The starting design is a 76-residue helical minibinder modelled against a DNA-binding PadR family transcriptional regulator from Algoriphagus. Its first helix supplies most of the interface, with the third helix adding contacts alongside. All structures and binding outcomes here are computed, and none has been measured.

Target sequence: MKDYQLGEFEEIVMLTVGILNNKAYSVAIKDEIEARLKRTVSMGALHTALNRMEDKGYLKSFSGESTEERAGRPRRYFEITALGKKAIQHAKDTRDELWAAIPKTIWQANLGGI

Starting binder: SEEEERDEELMRGMLYDVGDDLEEDLRRGEISPSRREMPDEMKELARRLSARPGAEIDPRLIEIAERYLEWRRRRQ

Predicted complex (target, then binder):
């Protein structure tokens, strides 16, 4: 089995980059995770995850066009690579397989109960 | 090393993004005077990011940026 070495937080970052599409820059990624998951994300933790995912080839970065209010420095955006898409799909498929293998009786009430 | 330089470049870019948001908030007068220390710290952050007094990133600058982002989030 191929092991894509994707940690839980790294998977969240990757998915969030996908959600943001071509608007995934660092502060936007932080804001989106915190808003959706009610989970504090430090700049340091995000910085580490982005570097690791880029080093692994799961993300690539590019300089976006400045908006009109930013006649100065362009933002650095992130995009999921083809390899990164395989990694998050594999993680999902693995979890789905395990979920499907859980006996349905685990989720049901005891005999004689509701 | 080249990995260390790319790592610092990414963090510097993140700080520039925060600095741009902070500078806009200051210009609009949207930073509340009820937190007197916050406006001074935010002005200092903007000055440091504009001046760039070297290649290395001061860890205190990251802390100030984090406090600004949390303050901004609570305003929403």
């Amino acid at each position: 089995m191929k092991d894509y070495q994707l940690g839980e937080f790294e998977e969240i970052v990757m998915l969030t980059v996908g959600i943001l599409n071509n608007k995934a820059y660092s502060v936007a990624i932080k804001d989106e995770i915190e808003a959706r998951l009610k989970r504090t994300v430090s700049m340091g933790a995000l910085h580490t995850a982005l570097n690791r995912m880029e080093d692994k080839g799961y993300l690539k970065s590019f300089s976006g066009e400045s908006t009109e209010e930013r006649a100065g420095r362009p933002r650095r955006y992130f995009e999921i690579t083809a390899l990164g898409k395989k990694a998050i799909q594999h993680a999902k498929d693995t979890r789905d397989e395990l979920w499907a293998a859980i006996p349905k009786t685990i989720w049901q009430a005891n005999l004689g109960g509701i | 090393s080249e990995e260390e330089e790319r790592d610092e470049e990414l963090m510097r870019g993140m700080l520039y993004d925060v600095g741009d948001d902070l500078e806009e908030d200051l210009r609009r007068g949207e930073i509340s005077p009820s937190r007197r220390e916050m406006p001074d710290e935010m002005k200092e952050l903007a000055r440091r990011l504009s001046a760039r007094p070297g290649a290395e990133i001061d860890p205190r600058l990251i802390e100030i940026a984090e406090r600004y982002l949390e303050w901004r989030r609570r305003r929403q």

Binder residues L10 and M14 lie against a largely nonpolar target surface that includes M43, L46, H47 and L50. Farther along helix 1, the binder's D17, D20 and D21 form salt bridges with target arginines.

## Candidate 1

Binder M14, in helix 1, nestles among target S26, M43, L46 and H47. What does M14→F do?

It is predicted to weaken binding and is dropped. The ring reaches target V27 but leaves S26 and L46, and binder D17 loses its hydrogen bond to S26. Flexible methionine probably fits this site better than a rigid ring.

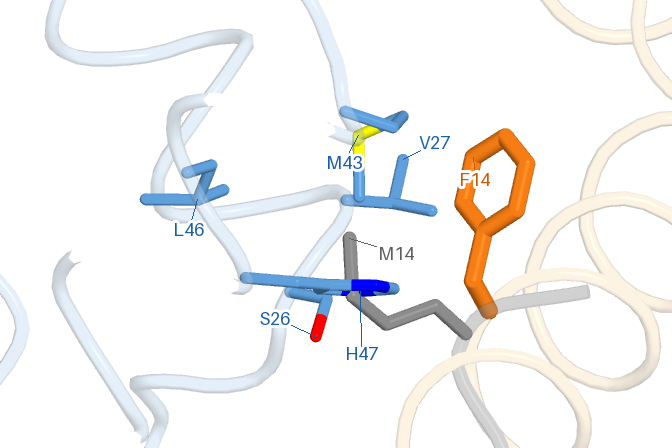
M14→F among target S26, V27, M43, L46 and H47, with the old side chain gray, the new one orange and target residues blue. Dashes in these pictures mark polar contacts in a single prediction; only those that persist from model to model count as bonds in the text.

## Candidate 2

In helix 3, binder A65 touches target M43. How does A65→S fare?

Predicted binding is essentially unchanged, so alanine stays. Serine keeps the contact, presumably because it is nearly as small.

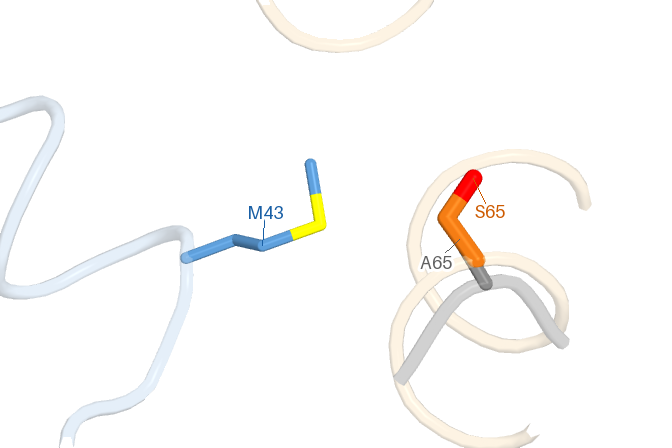
A65→S beside target M43.

## Candidate 3

Binder L69, in helix 3, rests against target K30 and M43. What follows from L69→V?

Predicted binding is greatly reduced, and leucine stays. No reliable bound arrangement emerges, so one can only infer that the shorter, beta-branched valine fails to reach these partners or suits the helix less well.

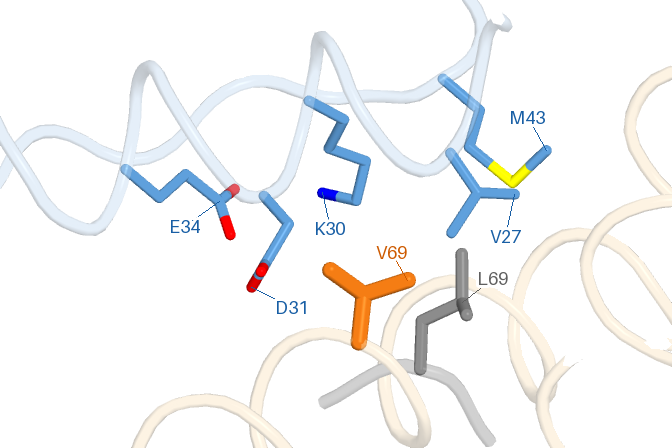
L69→V with target V27, K30, D31, E34 and M43.

## Candidate 4

Binder E56 sits in a loop without lasting target contact. Does reversing its charge with E56→R matter?

Predicted binding stays about level, and the baseline stands. Arginine finds no partner either. Binder D7 loses a hydrogen bond to target H47 at no apparent cost.

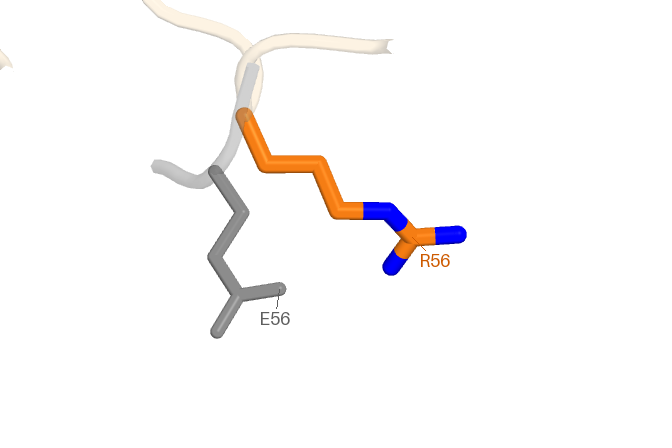
E56→R, with no target residue close enough to show.

## Candidate 5

Binder G13, in helix 1, makes no consistent target contact. What happens with G13→D?

This substitution is predicted to strengthen binding and joins the baseline. Aspartate lies against target R76 and forms a salt bridge with it. The gain plausibly comes from giving that arginine a side chain to meet where glycine offers none.

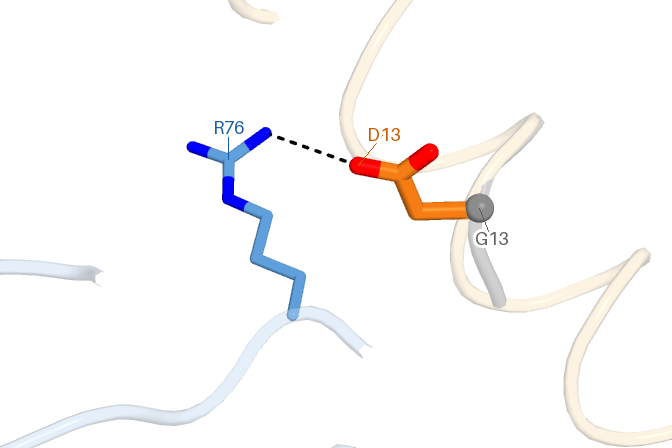
G13→D beside target R76.

## Candidate 6

Binder D7 hydrogen-bonds to target H47 and N51. Binder E9 grazes target R76, D13 pairs with it, and E44 in helix 2 has no partner. What comes of D7→S + E9→S + D13→Y + E44→R?

Predicted binding is about the same, and none is adopted. S7 hydrogen-bonds to H47 but not N51, S9 hydrogen-bonds to R76, and Y13 leans on R76 without a salt bridge. These contacts may compensate for the lost charge pair, though the effects cannot be separated.

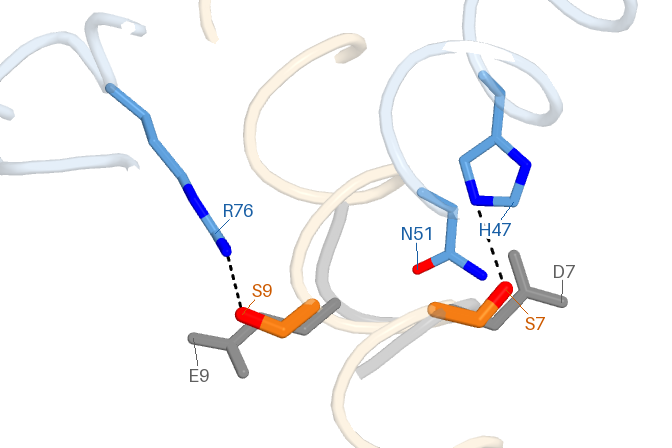
D7→S + E9→S with target H47, N51 and R76.

## Candidate 7

Binder A65 still touches target M43. How does the longer side chain of A65→M fare?

Predicted binding is reduced, so alanine remains. M65 touches M43, but binder L15 and V18 lose it, and binder D17 loses its bond to target S26. New hydrogen bonds to target Y25 and R76 appear not to compensate. Since serine is tolerated, extra bulk is the likely problem.

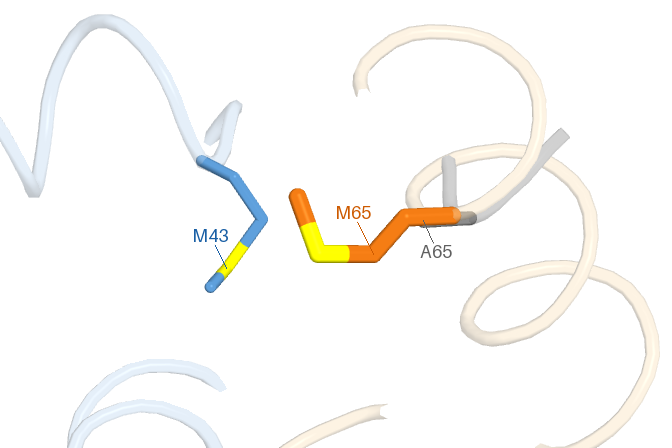
A65→M beside target M43.

## Candidate 8

Binder M11 touches target H47, and binder D13 pairs with target R76. The binder's D40 (helix 2) has no partner, while its I62 (helix 3) brushes target M43. What does M11→L + D13→F + D40→E + I62→A do?

The set is predicted to weaken binding sharply and is discarded. The complex is too uncertain to read contacts from. Losing the salt bridge may contribute, but candidate 6 tolerates that loss, so no single substitution can be blamed.

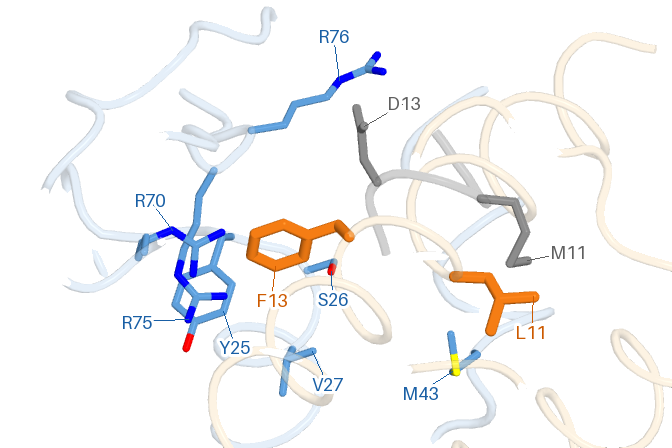
M11→L + D13→F laid onto the earlier design's pose, with target residues including Y25, M43, R75 and R76.

## Candidate 9

Along binder helix 1, D7 bonds to target H47 and N51, M11 touches H47, Y16 lies against target R73, and D20 pairs with target R70 and R73. What about D7→Y + M11→H + Y16→Q + D20→Q?

Predicted binding falls steeply, and the baseline is kept. The binder has no dependable placement. Disturbing the H47 contacts and the arginine contacts together may be too much, but the individual costs are unknown.

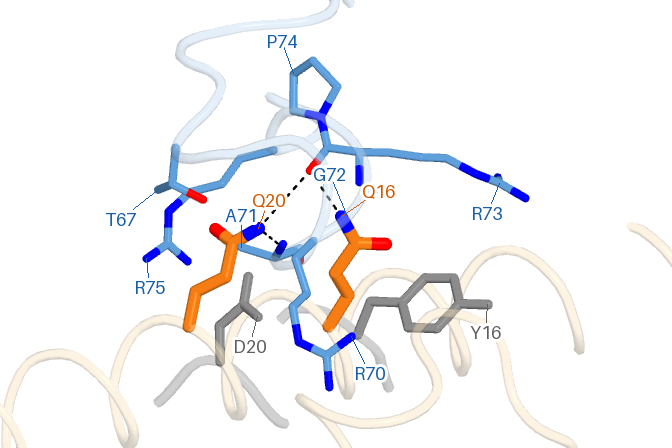
Y16→Q + D20→Q with target residues including R70, R73 and R75.

## Candidate 10

Binder Y16 rests on target R73. What is the effect of Y16→E?

There is little change in predicted binding, and tyrosine stays. Glutamate keeps the contact and adds a salt bridge to R73. Perhaps that charge pair is worth about as much as the ring's packing.

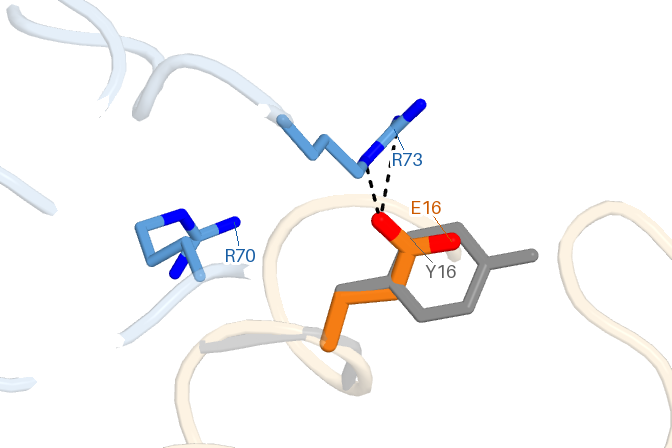
Y16→E with target R70 and R73.

## Candidate 11

Binder L10, in helix 1, fits against target H47, L50, N51 and R76. How does L10→S compare?

It is predicted to weaken binding and is set aside. Serine hydrogen-bonds to H47, N51 and R76 but loses L50. Even with contacts gained elsewhere, those bonds apparently cannot replace leucine's nonpolar bulk.

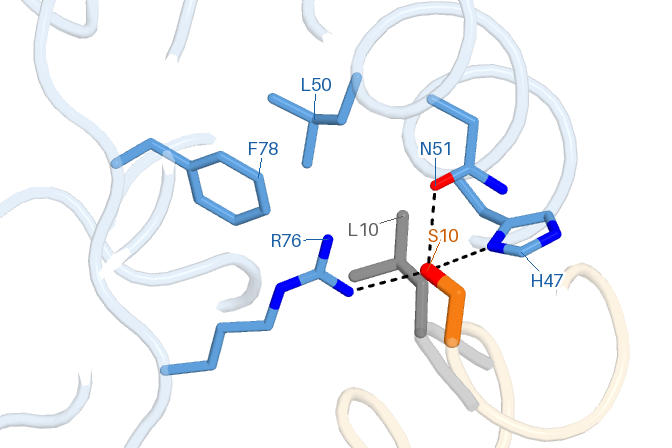
L10→S among target H47, L50, N51, R76 and F78.

## Candidate 12

Binder R6 and D21 form salt bridges with target D55 and R75, respectively. Binder D7 bonds to target H47 and N51, and binder E66 meets target S42 and M43. What results from R6→K + D7→S + D21→V + E66→D?

Predicted binding is improved, and all four enter the baseline. K6 and D66 preserve their predecessors' contacts, S7 hydrogen-bonds to H47, and V21 trades the salt bridge for contact with target V27. Binder L15 and A65 lose touch with M43. The new nonpolar contact may help, but no substitution here is tested alone.

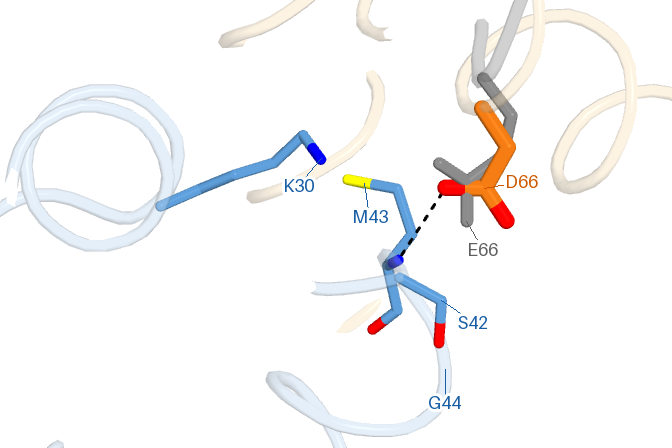
E66→D with target K30, S42, M43 and G44.

## Candidate 13

Neither P39 nor S50, both in binder helix 2, holds a target contact. What does P39→A + S50→R do?

The pair is predicted to strengthen binding greatly and is carried forward. R50 hydrogen-bonds to the backbone of target E69, despite lying near the like-charged target R70. Binder E9 and R12 gain contacts with target R73, and binder L15 regains target M43. Arginine may secure the target loop, while removing proline may steady helix 2. Either or both could explain the gain.

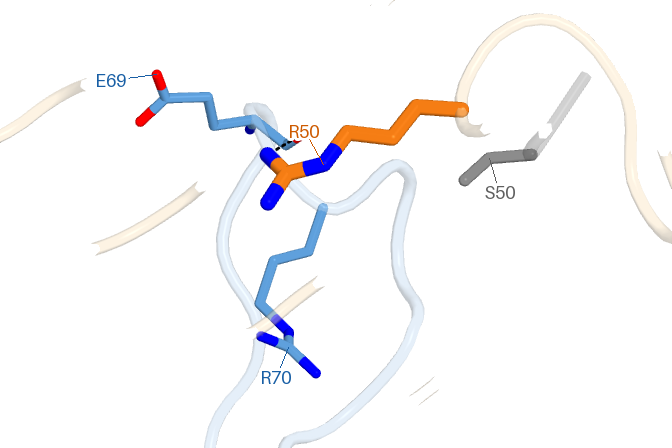
S50→R with target E69 and R70, the old binder laid onto the new pose.

## Candidate 14

Binder R12 lies against target R73 despite their like charges, and binder Y16 touches target R70 and R73. How does R12→L + Y16→E fare?

Predicted binding is reduced, and neither is kept. L12 loses contact, and E16 only skims the arginines. The bonds from binder E9 to R73 and from binder R50 to target E69 also disappear, suggesting a looser hold on the loop. Y16→E is neutral on an earlier baseline, which casts suspicion on R12→L without isolating it.

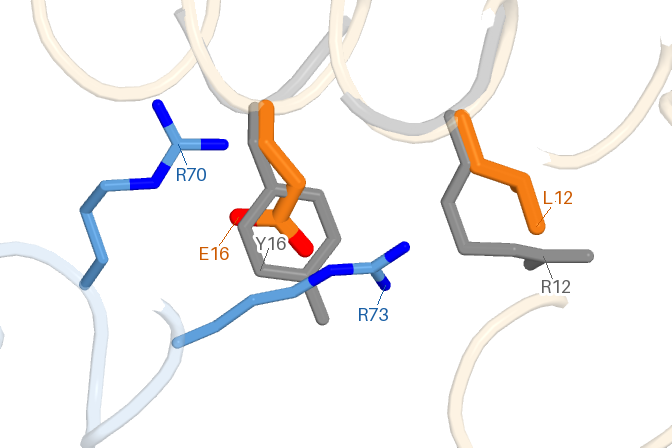
R12→L + Y16→E with target R70 and R73.

## Candidate 15

Binder R67, in helix 3, has no regular target partner. Does R67→E make a difference?

Predicted binding is effectively unchanged, so arginine stays. Glutamate also makes no lasting contact, which probably explains the indifference, although binder L15 slips off target M43.

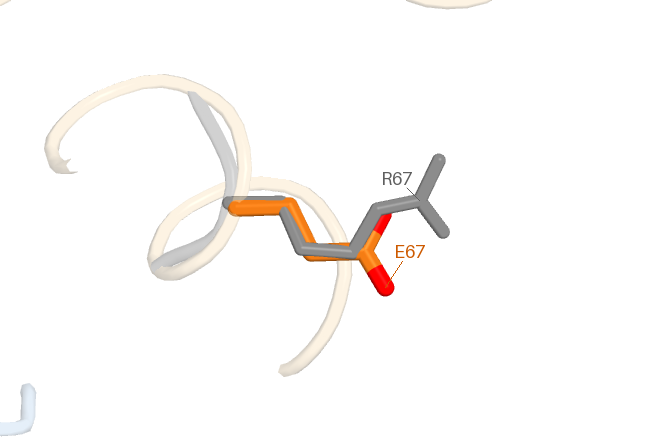
R67→E, with no target residue near enough to draw.

## Candidate 16

Binder R28 (helix 1) and M42 (helix 2) both lack stable target contacts. What follows from R28→A + M42→Y?

Predicted binding holds about steady, and the baseline is retained. Neither new side chain engages the target. Elsewhere, contacts gained with target M43 and D31 may balance those lost with target R73.

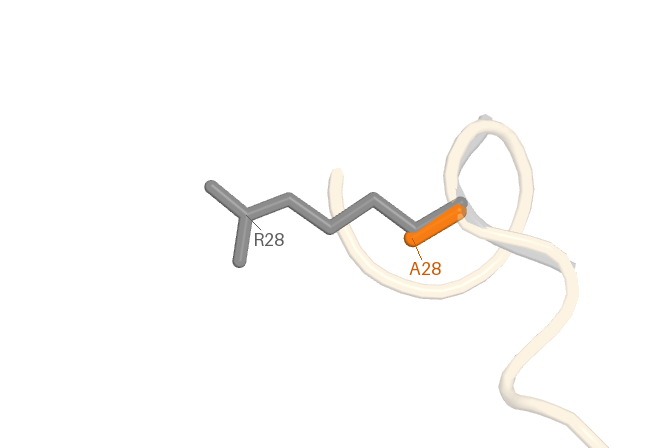
R28→A, with no target residue within drawing range.

## The resulting design

The best design overall is candidate 13, with predicted binding greatly improved over the start and a confidently modelled interface. It carries R6→K + D7→S + G13→D + D21→V + P39→A + S50→R + E66→D.

Final binder: SEEEEKSEELMRDMLYDVGDVLEEDLRRGEISPSRREMADEMKELARRLRARPGAEIDPRLIEIADRYLEWRRRRQ

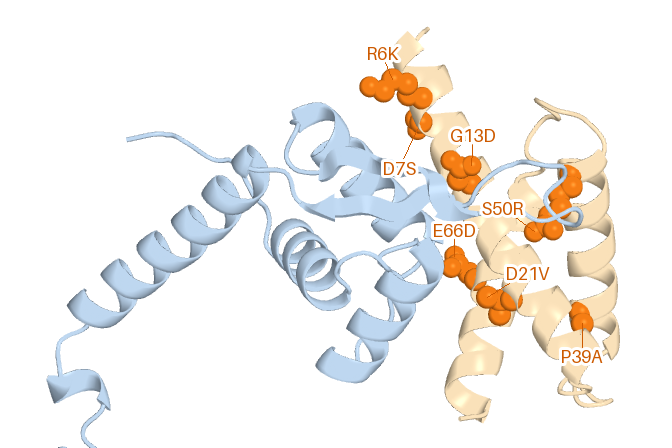
The final complex, with the target pale blue, the binder pale orange and side chains that differ from the start as orange spheres.

The predictions favor a nonpolar center: leucine at binder position 10 against target H47, L50 and F78, and flexible methionine at 14 against target M43 and L46. Helix 3 does best with leucine at 69, beside target K30, and a small residue at 65.

Around that center, they favor acidic side chains at binder positions 9, 13, 17 and 20 facing target R70, R73, R75 and R76, though only the benefit at 13 is shown in isolation. A basic residue at 6 pairs with target D55, and hydrogen-bonding residues at 7 and 66 meet target H47 and the M43 backbone. Valine at 21, alanine at 39 and arginine at 50 are supported as members of their sets.

The predictions argue against phenylalanine at 14, serine at 10, valine at 69, bulk at 65, and replacing binder R12 and Y16 together with leucine and glutamate. An added hydrogen bond or salt bridge does not reliably improve predicted binding when it comes at the expense of close packing.